Substitutions in a minibinder against small ribosomal subunit protein uS9

The target is small ribosomal subunit protein uS9: MSNYNYGTGRRKTSVSRVFIKPGKGDIKVNNKTLEEYFERMTLRQIVLQPLALLNQEGKFDLYVTVAGGGKSGQAGAVRHGLARALEQFNPEFRAEMKKAGFMTRDSRMVERKKYGKPKARKSDQYSKR

The starting minibinder is: SYQAQIDALMVLQDAKVKLFLPNVGPEDDDDEEVPEEVEDALTDEEAAAKGYLTQTHVRILDAILAPITKLMIAQDERREREAAEASGLSPHQ

In silico complex, binder last:
């Protein structure tokens, strides 16, 4: 039987399945490397935050399938699922990840940036059909 | 092969997701703070009104994603086995 731990991550319209096992740090996202799938470094950093927080970089092989939403939402979903898989692997990881907010989706993330998109308001303003 | 099956399922996954999650723009507007248990408790109507995955969508997507993840793991285990054989059996010529 494979020695995998599993977490499902969710970010509004994105869902991920994150499987981990102890290993050498290989990461596959939708059968691509982390860099191939998340070309923006900020998104890769989001995905890797739970591992960096726990000083576990390079110690787990990750197998991730993610769907829905855009790449930004998918990165958040993957982070969420990874944190849950890590908690399953070692419940002691939960305390640190909960303090960092990875176990509970937090609205602090760039909400003001999306809130400041006037194009929707412009369309609303002149769409007096 | 594993790769061909994964490629086919990824295409079907993308198509199915677009059918179930219409109008997801290139920029996510999903930074709203909602605990996972609360989001899971929403009715399909409430979730759809918020632009979230409904319980039905989550169940379907989970079922769609599961075979792909299994194949990815199987492919990687095969690749590791083949790499180990090549390293241990590599002819130097």
């Amino acid at each position: 039987m494979s020695n995998y731990n599993y977490g499902t991550g969710r970010r509004k319209t994105s869902v991920s399945r994150v499987f981990i096992k102890p290993g050498k740090g290989d990461i596959k996202v939708n059968n691509k490397t982390l860099e191939e799938y998340f070309e923006r470094m900020t998104l890769r950093q989001i995905v890797l935050q739970p591992l960096a927080l726990l000083n576990q970089e390079g110690k787990f092989d990750l197998y991730v399938t993610v769907a829905g939403g855009g790449k930004s939402g998918q990165a958040g979903a993957v982070r969420h699922g990874l944190a849950r898989a890590l908690e399953q692997f070692n419940p002691e990881f939960r305390a640190e990840m909960k303090k960092a907010g990875f176990m509970t989706r937090d609205s602090r993330m760039v909400e003001r940036k999306k809130y400041g998109k006037p194009k929707a308001r412009k369309s609303d303003q002149y769409s007096k059909r | 092969s594993y790769q061909a099956q994964i490629d086919a399922l990824m295409v079907l996954q993308d198509a199915k997701v677009k059918l179930f999650l219409p109008n997801v723009g290139p920029e996510d507007d999903d930074d709203e703070e909602v605990p996972e248990e609360v989001e899971d408790a929403l009715t399909d109507e409430e979730a759809a009104a918020k632009g979230y995955l409904t319980q039905t969508h989550v169940r379907i997507l989970d079922a769609i994603l599961a075979p792909i993840t299994k194949l990815m793991i199987a492919q990687d285990e095969r690749r590791e086995r083949e790499a180990a054989e090549a390293s241990g059996l590599s002819p130097h010529q």

Every structure and binding outcome here is predicted, not measured.

The first design changes Y to Q at position 52, in a binder loop where the tyrosine rests against target K12. Predicted affinity falls below that of the starting sequence, which remains the baseline. The variant cannot be placed on the target with confidence. A ring may suit the long hydrocarbon stem of lysine better than a polar amide does.

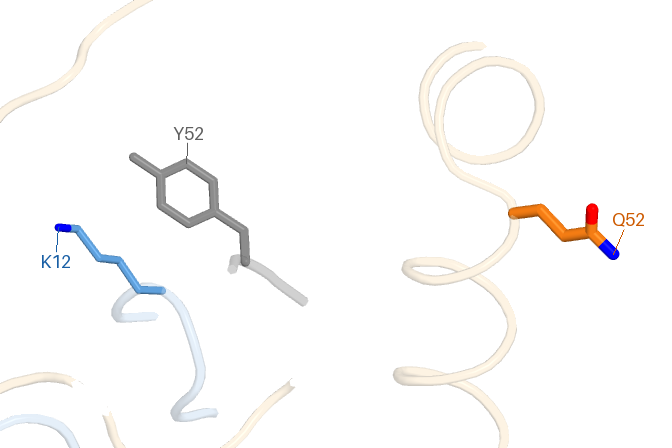
Y to Q at position 52, overlaid on the baseline pose, with the old side chain gray, the new one orange and target K12 blue. Each close-up shows one of several predicted models, with close polar atoms joined by dashes; the discussion ignores those that don't recur across predictions.

In helix 1 of the binder, M10 touches target N30. Substituting M to L at position 10 leaves predicted binding about as it is. Leucine meets the same asparagine, so either hydrophobic side chain seems adequate. The baseline keeps methionine.

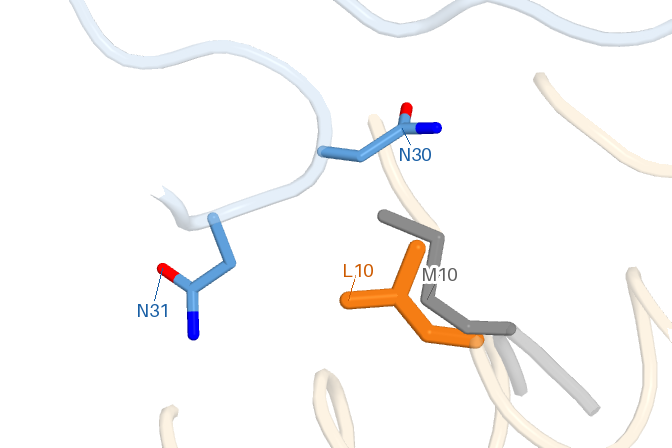
M to L at position 10, beside target N30 and N31.

Binder L65, in helix 4, lies against target R17 and T65. Once L to I at position 65 is introduced, the design becomes a weaker predicted binder, and leucine stays. No reliable pose emerges. Isoleucine branches closer to the backbone, which may fit this surface or the helix less well.

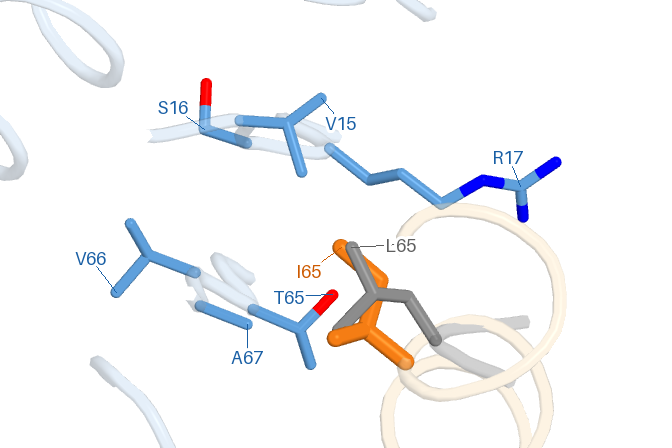
L to I at position 65, with target V15 to R17 and T65 to A67.

The next design changes D to E at position 29, a binder loop residue with no consistent target contact. Computed affinity stands below the baseline's, so aspartate is kept. The variant's placement is uncertain, and the contacts do not explain the loss.

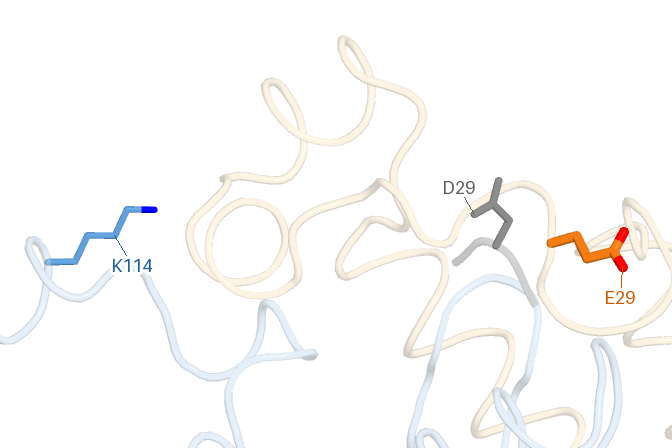
D to E at position 29, with target K114.

In helix 4, binder T69 touches target F19 and hydrogen bonds to target T65. Substituting T to G at position 69 strengthens predicted binding, and this design becomes the baseline. Glycine only grazes those two residues. Elsewhere, binder L53 gains a backbone hydrogen bond to target R10, and binder D62 meets target T8 and hydrogen bonds to it. Binder L65 loses contact with target R17, and binder E80 loses its salt bridge to target K21. Removing the side chain may let the helix settle more favorably against the target's strands.

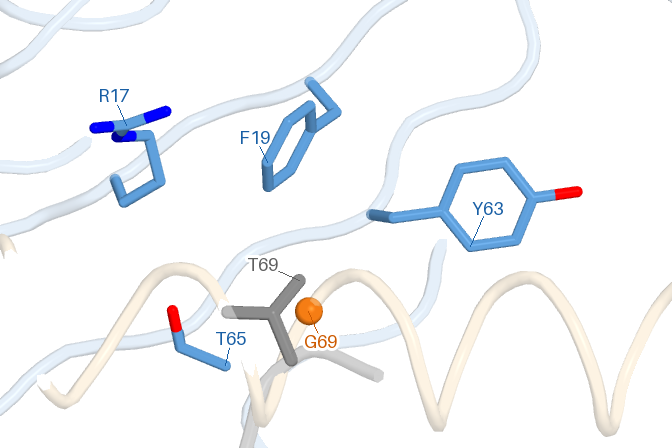
T to G at position 69, with target R17, F19, Y63 and T65.

Binder G69 now sits just within reach of target F19 and T65. With G to E at position 69, the design becomes a far weaker predicted binder, so glycine remains. No dependable pose is found. The order of glycine, then threonine, then glutamate suggests a tight space where bulk is costly, especially when it carries a charge.

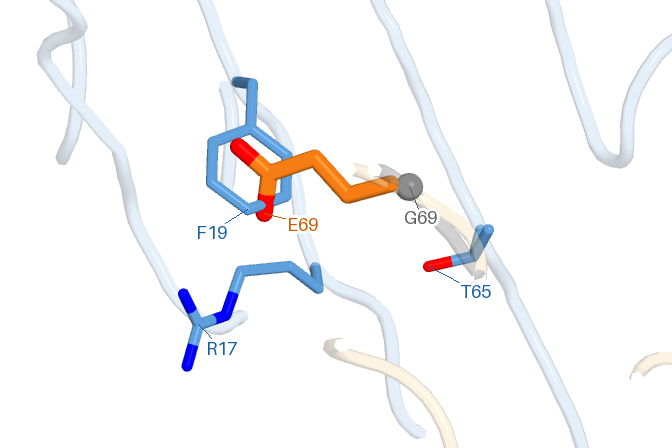
G to E at position 69, overlaid on the baseline pose, with target R17, F19 and T65.

Another design changes L to I at position 61, where helix 4 leans on target V15. Modelled affinity is about level with the baseline, which keeps leucine. Isoleucine still reaches V15, although binder L53 loses contact with target S14 and V15, and binder M72 with target N30. This site appears less sensitive to branching than binder position 65.

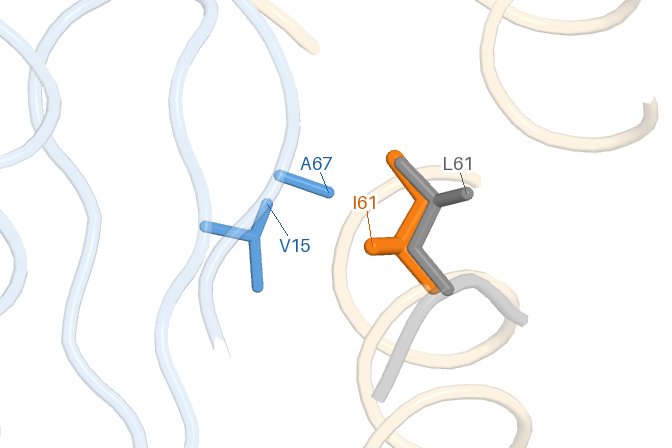
L to I at position 61, with target V15 and A67.

Binder K70, also in helix 4, lies against target M1 and F19. Substituting K to M at position 70 leaves predicted binding essentially unchanged and is not carried forward. Methionine keeps the F19 contact, the pose shifts, and binder D40 gains a salt bridge to target R84. The positive charge seems dispensable when a long nonpolar chain remains.

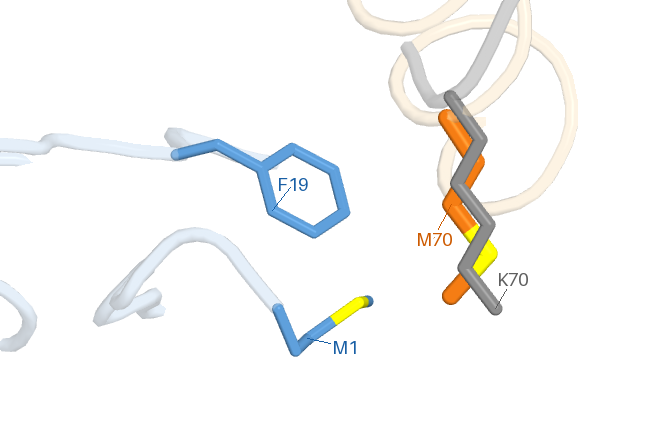
K to M at position 70, with target M1 and F19.

The binder's loop residue V34 contacts target K12. Once V to R at position 34 is introduced, the design is predicted to bind neither more tightly nor more weakly, and valine stays. Arginine merely brushes target R11, which suggests that the valine contact contributes little.

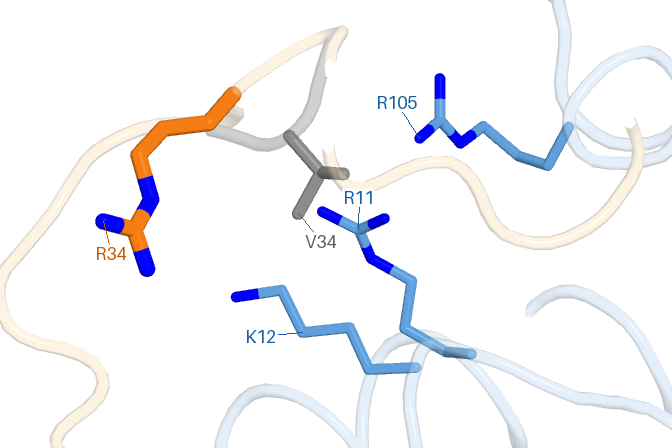
V to R at position 34, with target R11, K12 and R105.

In binder helix 2, E to W at position 37 replaces a residue with no lasting target contact. Predicted affinity stands roughly level with the baseline, which is retained. Tryptophan does reach target G101 and R105, but the added contact apparently brings no net benefit.

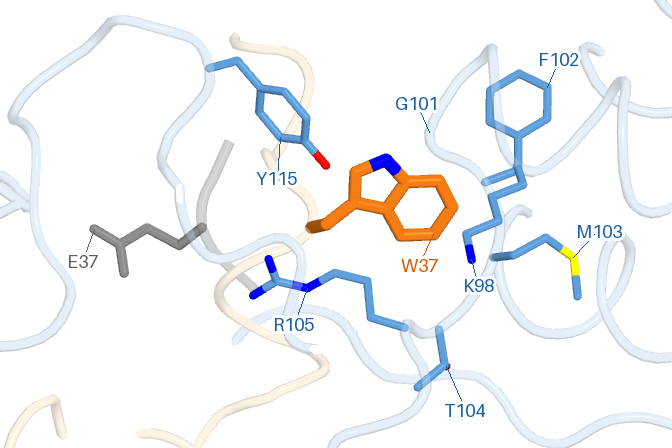
E to W at position 37, with the baseline binder overlaid on the new pose and target residues including G101 and R105.

Back in helix 4, binder K70 still touches target M1 and F19. Substituting K to E at position 70 weakens predicted binding, so lysine is kept. Glutamate holds no stable target contact. Other contacts rearrange: binder D62 and L65 move against target R17, but D62 no longer rests on target T8, and L65 loses its backbone hydrogen bond to target T65. Since methionine is tolerated, the likely problem is a shorter, acidic side chain that cannot cover the F19 ring.

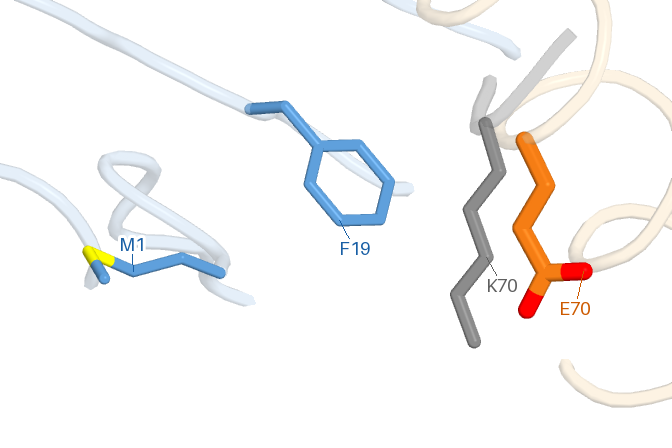
K to E at position 70, with target M1 and F19.

Near the start of helix 1, binder Q3 hydrogen bonds to target N31. With Q to T at position 3, the modelled binder is neither tighter nor weaker, and glutamine stays. Threonine makes no regular target contact. Binder Q13 gains a hydrogen bond to the backbone of target V66, while those from binder L53 to target R10 and binder Q75 to target N31 disappear. The gain may partly offset the losses.

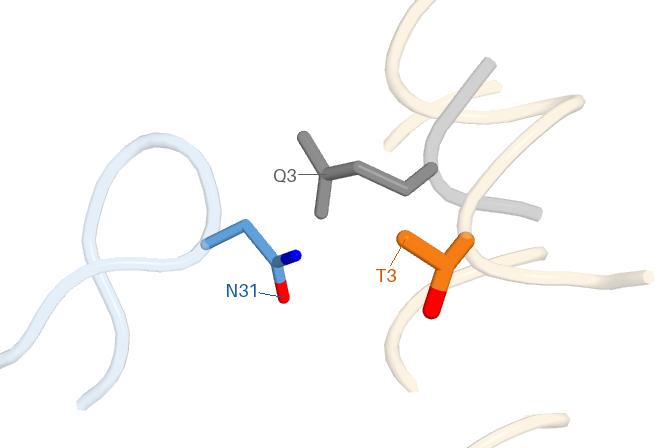
Q to T at position 3, with target N31.

The next substitution is D to E at position 31, a binder loop residue without a steady partner on the target. Computed affinity roughly matches the baseline, which keeps aspartate. Glutamate finds no partner either, consistent with a site that contributes little to the interface.

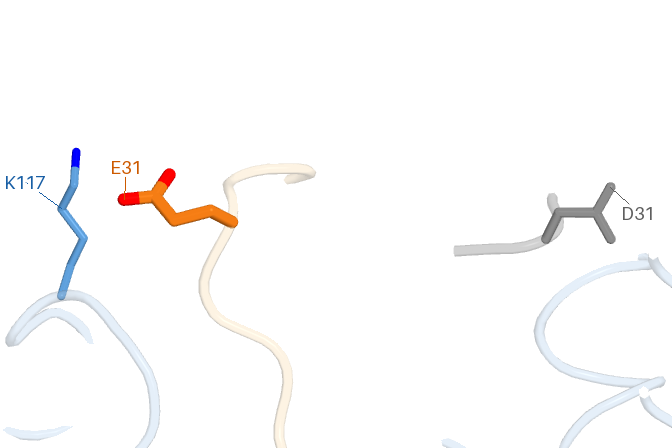
D to E at position 31, with target K117 and the baseline binder overlaid on the new pose.

Binder E39, in helix 2, touches target K12 and R105, forming a hydrogen bond to the K12 backbone and a salt bridge with R105. Substituting E to D at position 39 leaves predicted binding much the same and is not adopted. The shorter aspartate only skims target H80 and R105, and binder Q75 loses its hydrogen bond to target N31. Glutamate's polar interactions therefore seem to be worth little overall.

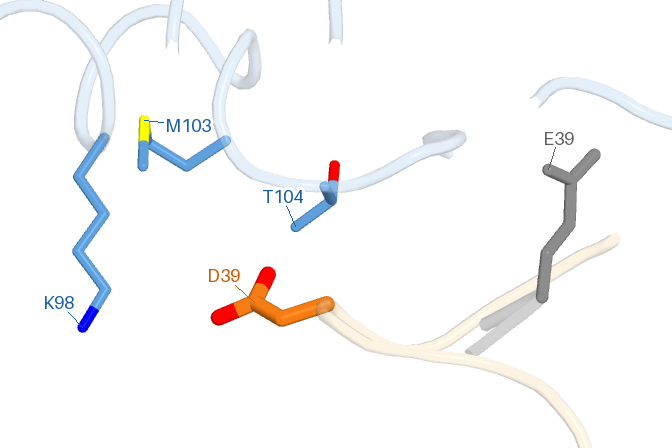
E to D at position 39, with target K98, M103 and T104 and the baseline binder overlaid on the new pose.

In a binder loop, P26 makes glancing contact with target G69 and G70. Once P to E at position 26 is introduced, the design is expected to bind about as tightly as before, and proline remains. Glutamate does not engage the target. Binder V24 gains contact with target G68 and binder D40 pairs with target R84, perhaps balancing contacts lost at target N30 and N31.

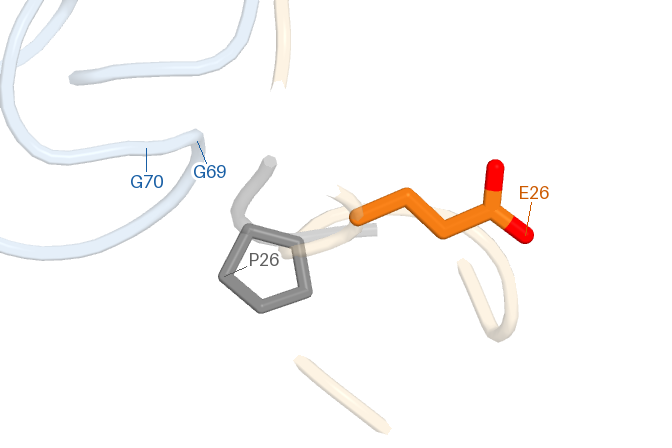
P to E at position 26, with target G69 and G70.

In helix 4, R to E at position 79 reverses a positive binder charge that lies close to the positive K28 of the target. Predicted affinity stays about level with the baseline, so arginine is retained. The like-charge pairing is gone, but glutamate forms no lasting contact in its place. Water may screen these charges enough that neither matters much.

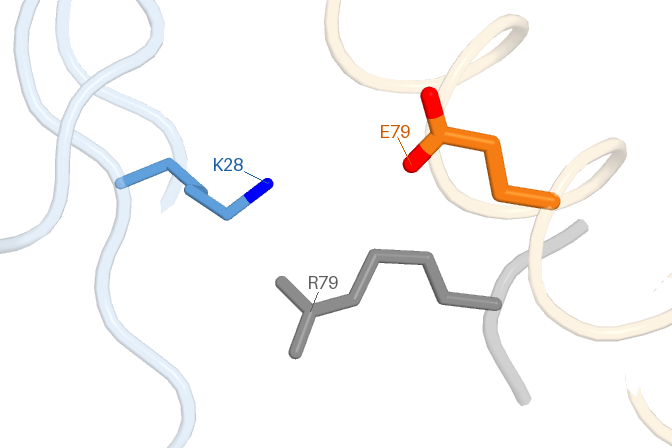
R to E at position 79, with target K28.

In helix 2, binder E39 still has its hydrogen bond to the backbone of target K12 and its salt bridge with target R105. Substituting E to L at position 39 strengthens predicted binding and gives a new baseline. Leucine gives up both interactions and nestles against target R11 and K12. These basic residues have long hydrocarbon stems, and covering them may be worth more than charge pairing by glutamate or aspartate, which must shed water to approach.

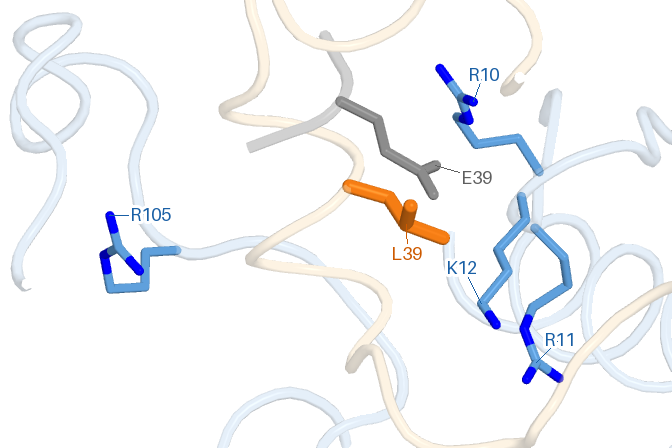
E to L at position 39, with target R10, R11, K12 and R105.

Binder Q13, in helix 1, rests on target A67. Once Q to K at position 13 is introduced, the design becomes a tighter predicted binder, and the substitution is kept. Lysine retains the A67 contact, while binder E36, over in helix 2, gains a hydrogen bond to target H80. A subtle change in seating is possible, but the local contacts do not explain the improvement.

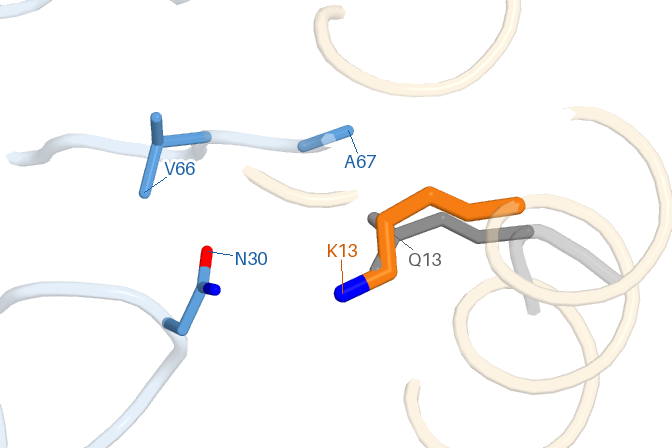
Q to K at position 13, with target N30, V66 and A67.

The best design combines T to G at position 69, E to L at position 39 and Q to K at position 13. Its predicted binding is far better than that of the starting design, and its interface is modelled with confidence.

Its sequence is: SYQAQIDALMVLKDAKVKLFLPNVGPEDDDDEEVPEEVLDALTDEEAAAKGYLTQTHVRILDAILAPIGKLMIAQDERREREAAEASGLSPHQ

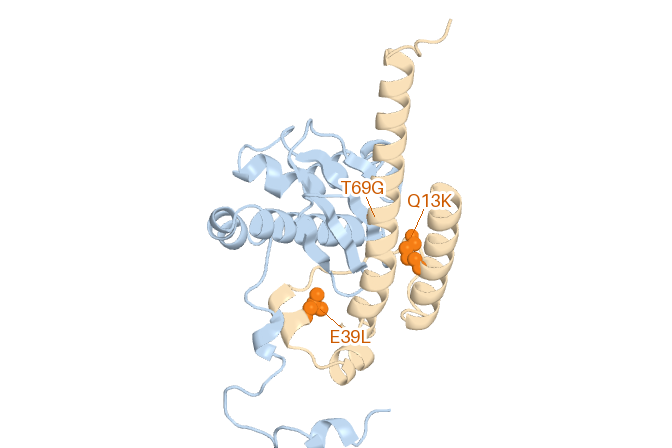
The final complex, with the target pale blue, the binder pale orange and side chains that differ from the start as orange spheres.

Against this target, the predictions favor a helix 4 that fits closely over the target's strands. That means glycine at binder position 69, leucine at 65 against target V15, S16 and T65 to A67, and a long side chain such as lysine or methionine at 70 beside target F19. Either leucine or isoleucine serves at 61. Binder D62, M72, I73 and D76 extend this modelled surface to target T8, R17, K28 and Y63, though no substitution tests them.

Around target R10 to K12, the predictions favor nonpolar packing despite the positive charge, with leucine at binder position 39 and tyrosine at 52, alongside the backbone hydrogen bonds of binder L53. They also prefer lysine to glutamine at binder position 13 and aspartate to glutamate at 29, for reasons the contacts leave open. In the binder, they argue against threonine and especially glutamate at 69, glutamate at 70, isoleucine at 65 and glutamine at 52. Simply adding a contact or removing a like-charge pair does not reliably improve predicted binding.